Designing a helical minibinder against YceD

A glutamate with a pair of leucines one helical turn away marks the middle of this site on the large ribosomal RNA subunit accumulation protein YceD from Hydrogenophilus. Nothing here was tested at the bench, so structures and effects on binding are all model predictions.

The target sequence was: MSEHPDLLAQVFDPVAFVRGDAPWSGKVAAARFARAAEQIGDLAATLDWRVEPERTPEGRAASRLRLEGVLPVVCPHCLAVAPWTVAIERLVVWYRSAAAIPEEELEEENWDARVMDEPITLLELLEEELLLAWPQGAVHDGCALPGPAQVGEPLSPFSVLLQMER

The starting binder, 70 residues in three helices, was: QERIIRILKKLLEREFPRRPPKNYDIIRKFIRKIIEIILEEEEEEEEDEEGLKKSIRKAWKIIRRAMAAI

Structure prediction before any mutation:
Amino acid sequence: MSEHPDLLAQVFDPVAFVRGDAPWSGKVAAARFARAAEQIGDLAATLDWRVEPERTPEGRAASRLRLEGVLPVVCPHCLAVAPWTVAIERLVVWYRSAAAIPEEELEEENWDARVMDEPITLLELLEEELLLAWPQGAVHDGCALPGPAQVGEPLSPFSVLLQMER
Amino acid sequence: QERIIRILKKLLEREFPRRPPKNYDIIRKFIRKIIEIILEEEEEEEEDEEGLKKSIRKAWKIIRRAMAAI
């Protein structure tokens, strides 16, 4: 059966999701990430998403988020479009209140806590992970310019001049 | 550090969807101060991109907990 893009836009119910005990997956167009859209070089690009139900040893509902694929992004330094290989996997553990979240969660690297009471969609969750994984330095060094950059000089001060269209 | 603040501002856009950037400067300065404190107190001088991402995530967790208290 086909996976529906509407699964990403619906308010996510992590308790019902764990009870259903079935992963969801699909493709998402980069254009749907509204917060990141200005930094995306090809809004028609697609990523593969997946969410899997899990439970912690204490029985809490958890959701394992995955986002994978190649996303063309605008380098904030040189403004050229470069391919970013996205390979994100994060475990979200759901709590009824912020007071229940362990203080140790701030230093936890393997999972993140969220409070169930605040409505959120899977699209919003995936976008947060995309933003948190966003390239910080690789775009500056490993940024590949389309076409002729490999023939001549890299675009450094010259790319600034090209941006100044009269 | 400027890139960290830009990412955190993007994350905050969901929390302030009907609040245009009128508070961005205040939030940006607050976030910068949090980032400076975190980086100053940790052994992160060797961390380039990977360390920055960990710092952004920690800052985001702190911000989310503060917003949940409101």
């Amino acid at each position: 059966m086909s996976e529906h893009p509407d699964l990403l836009a619906q308010v996510f119910d992590p308790v019902a999701f764990v009870r259903g005990d079935a992963p969801w997956s699909g493709k998402v167009a980069a254009a749907r990430f509204a917060r990141a859209a200005e930094q995306i070089g090809d809004l028609a690009a697609t990523l593969d998403w997946r969410v899997e139900p899990e439970r912690t040893p204490e029985g809490r509902a958890a959701s394992r988020l995955r986002l994978e694929g190649v996303l063309p992004v605008v380098c904030p330094h040189c403004l050229a479009v470069a391919p970013w290989t996205v390979a994100i996997e994060r475990l979200v553990v759901w709590y009824r209140s912020a007071a229940a979240i362990p203080e140790e969660e701030l230093e936890e690297e393997n999972w993140d806590a969220r409070v169930m009471d605040e409505p959120i969609t899977l699209l919003e969750l995936l976008e947060e992970e995309l933003l948190l994984a966003w390239p910080q330095g690789a775009v500056h060094d490993g940024c590949a310019l389309p076409g002729p950059a490999q023939v001549g000089e890299p675009l450094s001060p010259f790319s600034v001049l090209l941006q100044m269209e009269r | 550090q400027e890139r960290i603040i830009r990412i955190l501002k993007k994350l905050l856009e969901r929390e302030f969807p009907r609040r245009p950037p009128k508070n961005y400067d205040i939030i940006r300065k607050f976030i910068r101060k949090i980032i400076e404190i975190i980086l100053e107190e940790e052994e992160e001088e060797e961390e380039d991109e990977e360390g920055l991402k960990k710092s952004i995530r920690k800052a985001w967790k702190i911000i989310r907990r503060a917003m949940a208290a409101i």

Binder L11, in the first helix, lay against target E128, L131 and L132, and binder R14 formed a salt bridge with target E124. In the third helix, binder W60 hydrogen-bonded to target E128, while R57, K61 and R65 faced acidic target side chains. Each design was made from, and compared with, the best so far, called the parent. All mutations were in the binder.

The first design changed F to V at position 30, in the second helix, and was predicted to improve binding. Neither side chain held a steady contact with the target, but binder I5 and L39 now reached target P157, and E36 reached target F158. The smaller residue may have let the helices settle differently. This design became the parent.

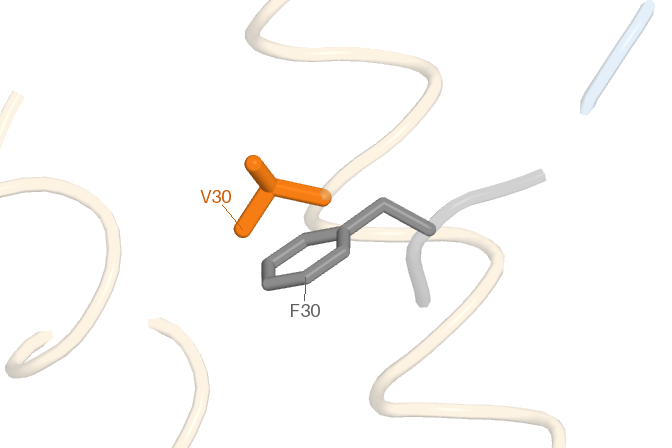
F to V at position 30, with the old binder laid onto the new pose and no target residue near enough to draw; close-ups show old side chains in gray, new in orange and target residues in blue. Dashes in these pictures mark polar contacts in a single prediction; the description keeps to bonds found in a majority of the models.

Changing K to E at position 33 was predicted to leave binding about the same. This second-helix position had no steady target contact with either charge. Binder R14 gained a salt bridge to target E127, while the contacts with target P157 and F158 disappeared. The parent was kept.

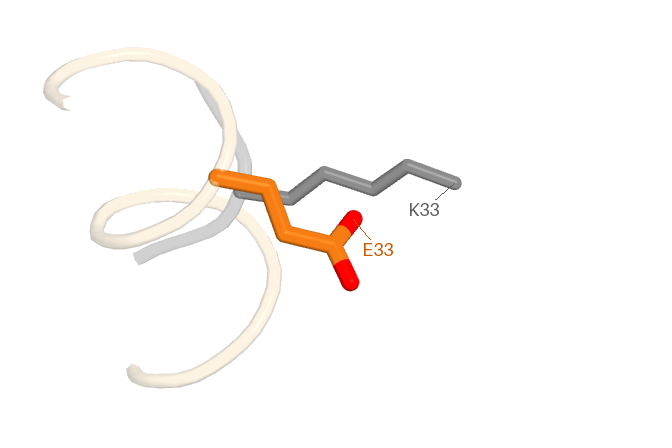
K to E at position 33, with no target residue near enough to draw.

Together, R to Y at position 14 and E to R at position 49 were predicted to impair binding severely. Tyrosine still hydrogen-bonded to target E124 but could not replace the salt bridge, and contacts with target P119 and I120 vanished. At the start of the third helix, R49 left target P135 and Q136 for the backbone of A138. Either change could have been costly.

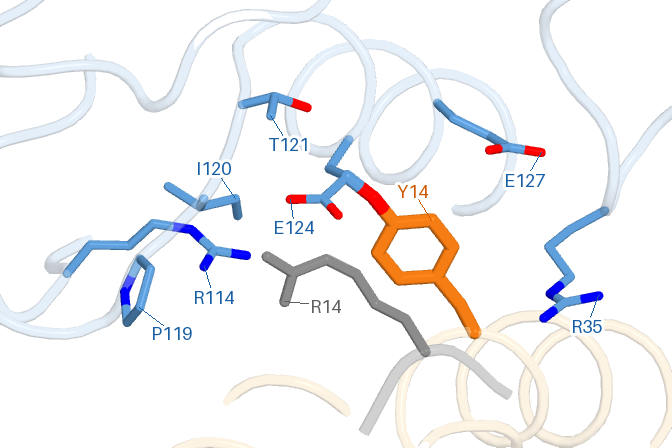
R to Y at position 14, among target residues including R35, I120 and E124.

A design with E to Y at position 2 had little predicted effect on binding. The glutamate had only grazed target E153 and L155, and the tyrosine found no lasting partner, so this end of the first helix seemed to contribute little.

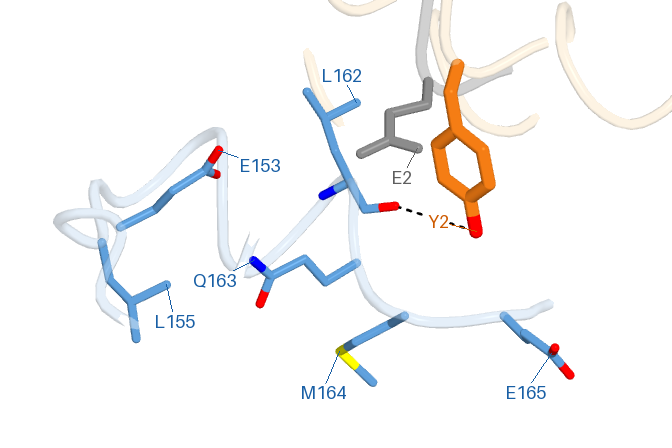
E to Y at position 2, near target residues including E153 and L155.

The next design combined R to M at position 28 with E to R at position 49 and was predicted to impair binding. Methionine lost the arginine's hydrogen bond to the backbone of target M164. R49 again abandoned target Q136, this time for G137 and A138. Its presence in both impaired designs cast suspicion on it, although it was never tried alone.

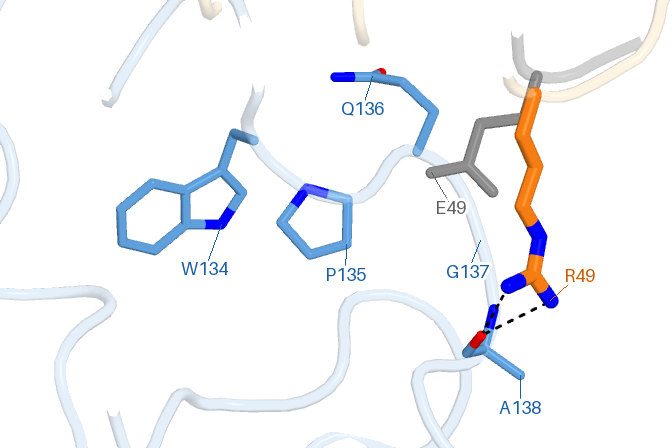
E to R at position 49, beside target W134 through A138.

Predicted binding was essentially unchanged by Y to R at position 24. Neither residue at this second-helix position engaged the target steadily, so the added charge had no evident partner.

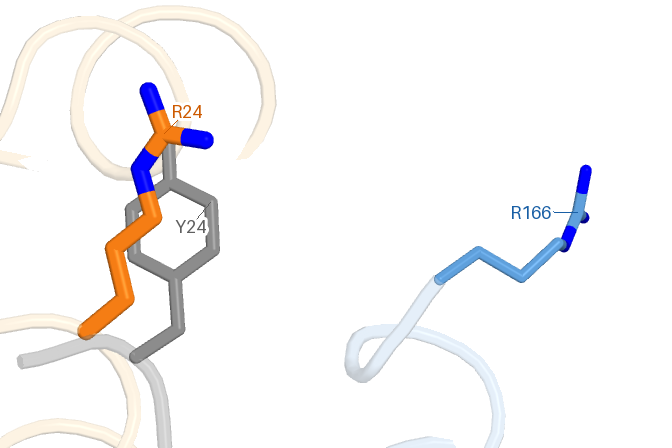
Y to R at position 24, near target R166.

K to E at position 33, E to A at position 40 and I to R at position 62 were jointly predicted to improve binding. Positions 33 and 40 made no steady target contact before or after. In the third helix, I62 had rested on target L106, whereas R62 formed a salt bridge with E107 in the same acidic loop. Charge pairing was a plausible explanation, and the mutation at 33 had been neutral alone, but the effects of 40 and 62 could not be separated. All three were carried into the new parent.

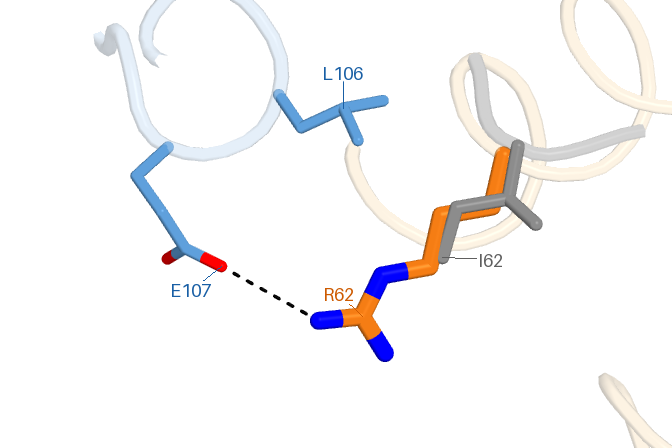
I to R at position 62, beside target L106 and E107.

Exchanging K for R at position 53 left predicted binding about level. Arginine still lay against target A133, though without the lysine's hydrogen bond to its backbone. A contact between binder R32 and target L162, acquired in the parent, also lapsed without apparent cost.

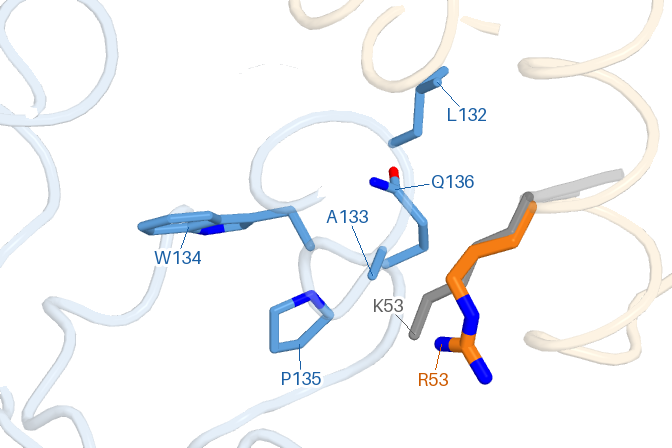
K to R at position 53, beside target L132 through Q136.

The single mutation L to N at position 11 was predicted to impair binding greatly. Leucine had nestled against target E128, L131 and L132, which the shorter, polar asparagine scarcely reached. The backbone hydrogen bond to target R35 was lost, and binder R14 switched its salt bridge from target E124 to E128. An amide was probably a poor partner for the target's exposed leucines.

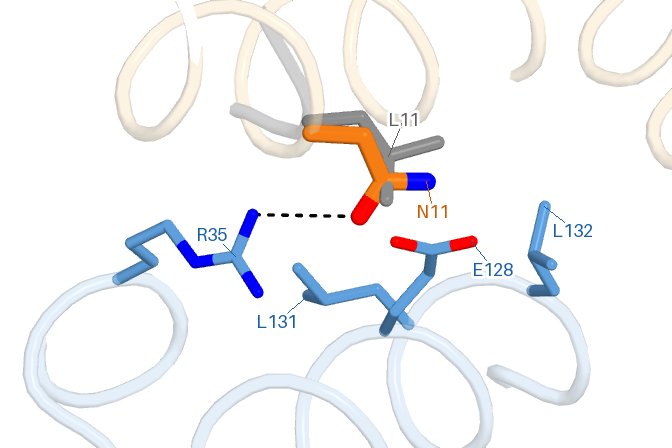
L to N at position 11, facing target R35, E128, L131 and L132.

A design carrying I to A at position 35, L to F at position 52 and K to S at position 54 was predicted to impair binding. Alanine lost the isoleucine's nonpolar contact with target F158. Phenylalanine stayed on target Q136, as leucine had, and serine replaced a salt bridge to target E109 with a hydrogen bond. The lost packing and lost charge were both possible causes.

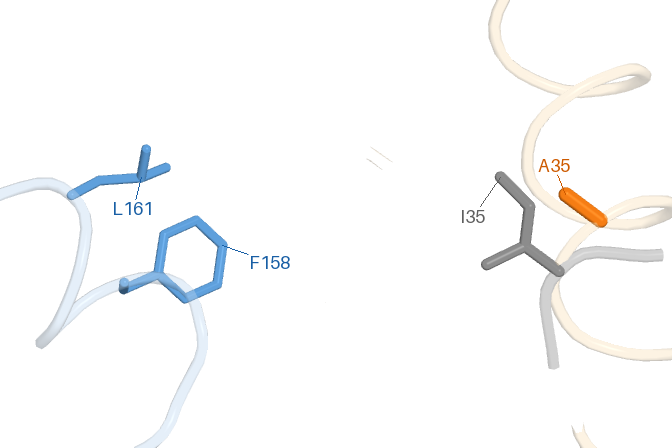
I to A at position 35, near target F158 and L161.

On its own, I to W at position 35 was also predicted to impair binding. The large ring lay on target L161 instead of F158. Taken with the alanine design, this suggested that the second helix needed a medium-sized nonpolar side chain here to meet F158.

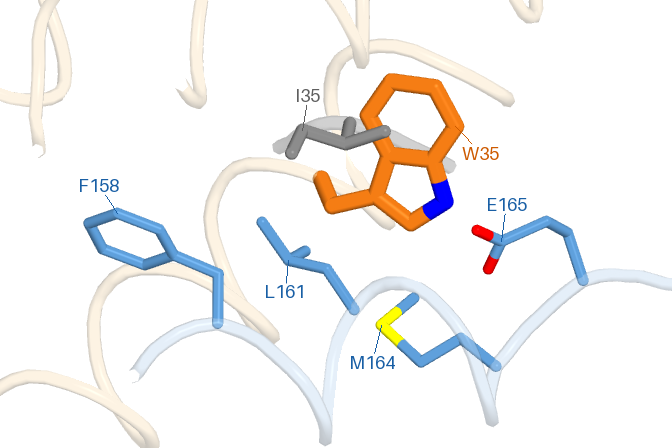
I to W at position 35, near target F158, L161, M164 and E165.

Combining L to F at position 11, E to I at position 36 and L to H at position 39 was predicted to impair binding sharply. The binder shifted, and none of the new residues kept a steady target contact. Position 11 left its leucine patch, and positions 36 and 39 left target F158. With the whole pose altered, no single mutation could be blamed.

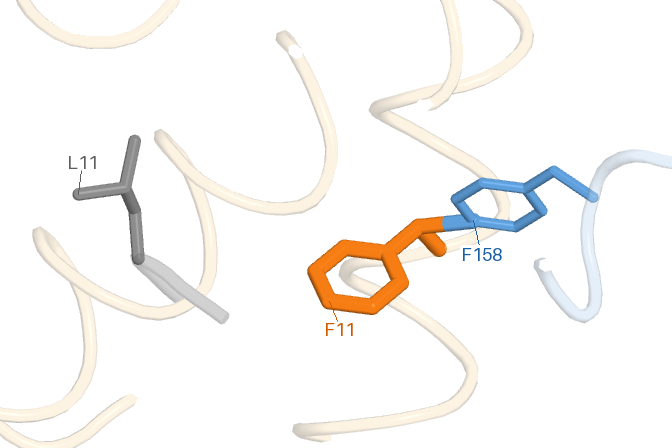
L to F at position 11, with the old binder laid onto the new pose and target F158 drawn.

Reversing a charge, R to E at position 14, was predicted to impair binding. Glutamate still touched target R35, but the salt bridge with target E124 gave way to neighboring negative charges. Since the tyrosine design had also lost this bridge, a positive side chain appeared to suit the position.

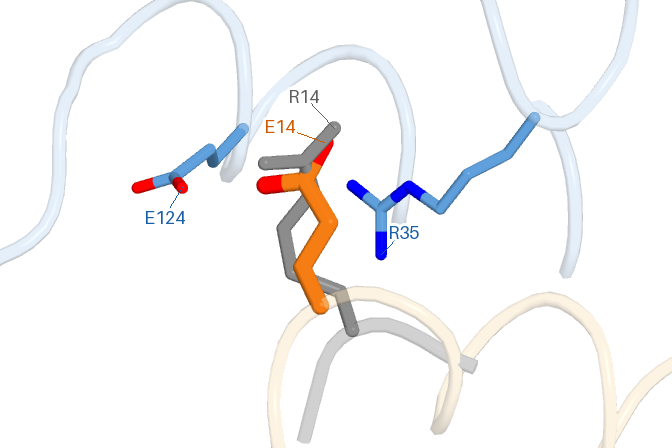
R to E at position 14, beside target R35 and E124.

R to G at position 18, K to D at position 61 and R to N at position 62 were together predicted to impair binding drastically. No reliable bound arrangement emerged, so the new contacts were unknown. In the parent, R18 had paired with target E124, K61 with E105 and D112, and R62 with E107. Removing these positive charges and adding a negative one probably set the binder against an acidic surface it could no longer complement.

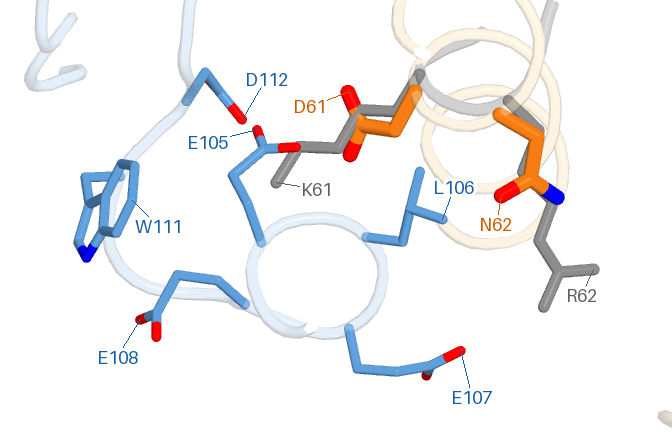
K to D at position 61 and R to N at position 62, with the variant laid onto the parent's pose near target residues including E105, E107 and D112.

Pairing L to F at position 11 with R to Q at position 64 was predicted to impair binding severely. Phenylalanine stayed on target E128, L131 and L132, although binder K10 lost contact with L131. Glutamine gave up the arginine's hydrogen bond to the backbone of target A113 and only brushed R114. The ring may have fitted less well than leucine, but the contacts did not clearly explain so large a drop.

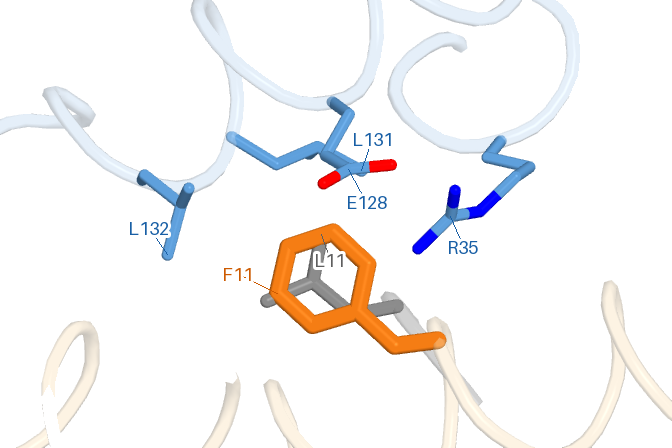
L to F at position 11, against target R35, E128, L131 and L132.

Another design carried L to K at position 11, R to W at position 32 and E to V at position 49, and it was predicted to impair binding greatly. The binder moved: K11 paired with target E165, W32 left target L162 and occupied L131 and L132, and V49 lost the contact with target Q136. The leucine patch apparently favored a nonpolar partner, but covering it from another position did not rescue the design.

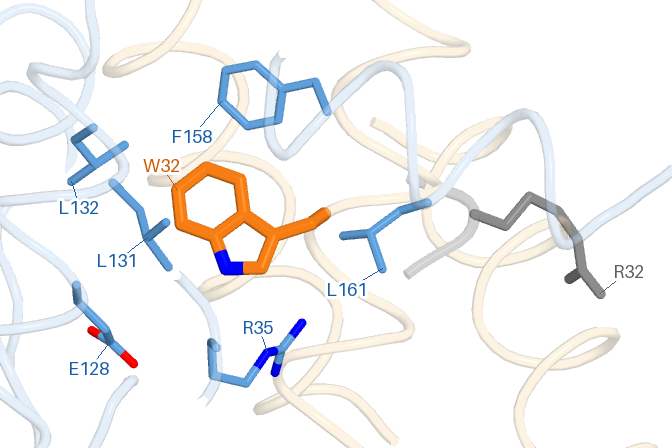
R to W at position 32, with the old binder laid onto the new pose, near target residues including L131, L132 and F158.

I to L at position 7 with R to Q at position 32 was predicted to impair binding. Leucine sat more firmly on target L131 than isoleucine had, while glutamine lost target L162 and binder R3 no longer packed against target Q136. The L162 contact had lapsed harmlessly before, so the cause remained unclear.

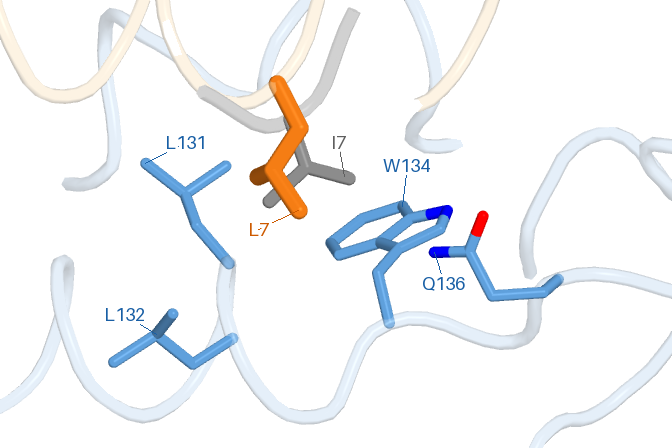
I to L at position 7, near target L131, L132, W134 and Q136.

Binding was predicted to be impaired by I to Q at position 35, L to R at position 39 and R to K at position 65. Both polar replacements in the second helix lost target F158. Lysine kept the charge at 65 but lost the salt bridge to target E105 and the packing on I101 and L106, perhaps through its shorter reach. The damage could have come from either region.

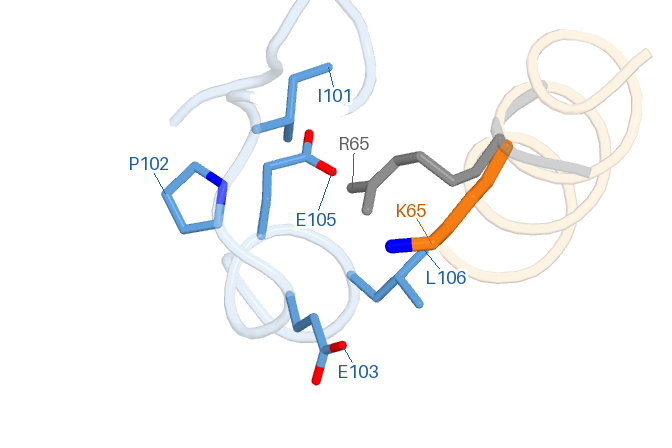
R to K at position 65, near target I101, P102, E103, E105 and L106.

E to D at position 49 with A to L at position 69 was predicted to improve binding. The shorter aspartate kept the hydrogen bond to the backbone of target Q136 and added one to G137, as suits a carboxylate facing backbone amides. Near the end of the third helix, leucine reached target A98, where alanine had made no steady contact. Binder I56 also settled onto target Q136 and R62 onto L106, although K54 lost its salt bridge with target E109. Either mutation could have supplied the gain, and both were kept.

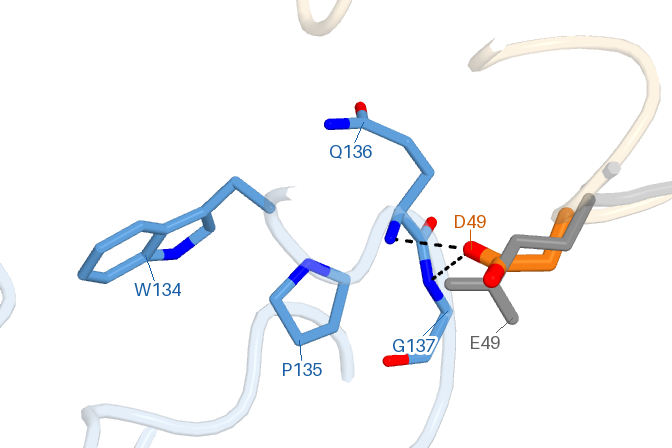
E to D at position 49, beside target W134, P135, Q136 and G137.

This design was the best overall, with a confidently modelled interface and predicted binding far better than at the start. It carried V30, E33, A40, D49, R62 and L69.

Its sequence was: QERIIRILKKLLEREFPRRPPKNYDIIRKVIREIIEIILAEEEEEEEDDEGLKKSIRKAWKRIRRAMALI

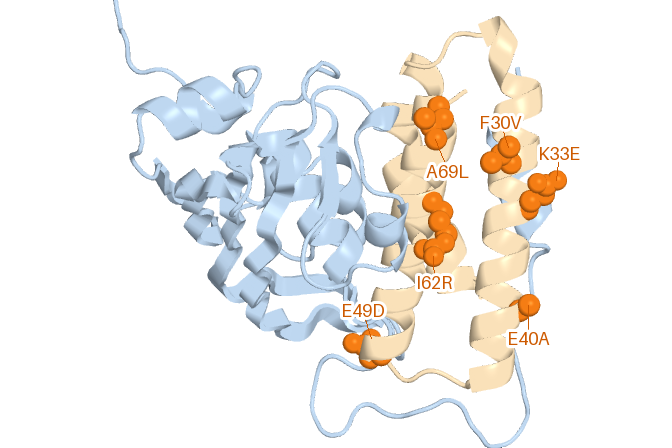
The final complex, with the target in pale blue, the binder in pale orange and side chains that differ from the start as orange spheres.

The predictions favored a nonpolar center surrounded by matched charges. Binder position 11 did best with leucine against target L131 and L132, and every design with a polar, charged or aromatic replacement fared far worse. Position 14 favored arginine opposite target E124. Positive side chains at 61, 62 and 65 suited the target's acidic stretch from E103 to D112, on evidence from combined mutations. Binder W60 and R57 also lay in the interface but were never varied.

At the edges, the predictions favored a small acidic residue at binder position 49 for the backbone of target Q136 and G137, leucine at 69 for target A98, and isoleucine at 35, although its contact with target F158 was not evident in the final model. The changes to avoid were replacing L11, removing positive charge opposite the target's acids, and probably placing arginine or valine at position 49.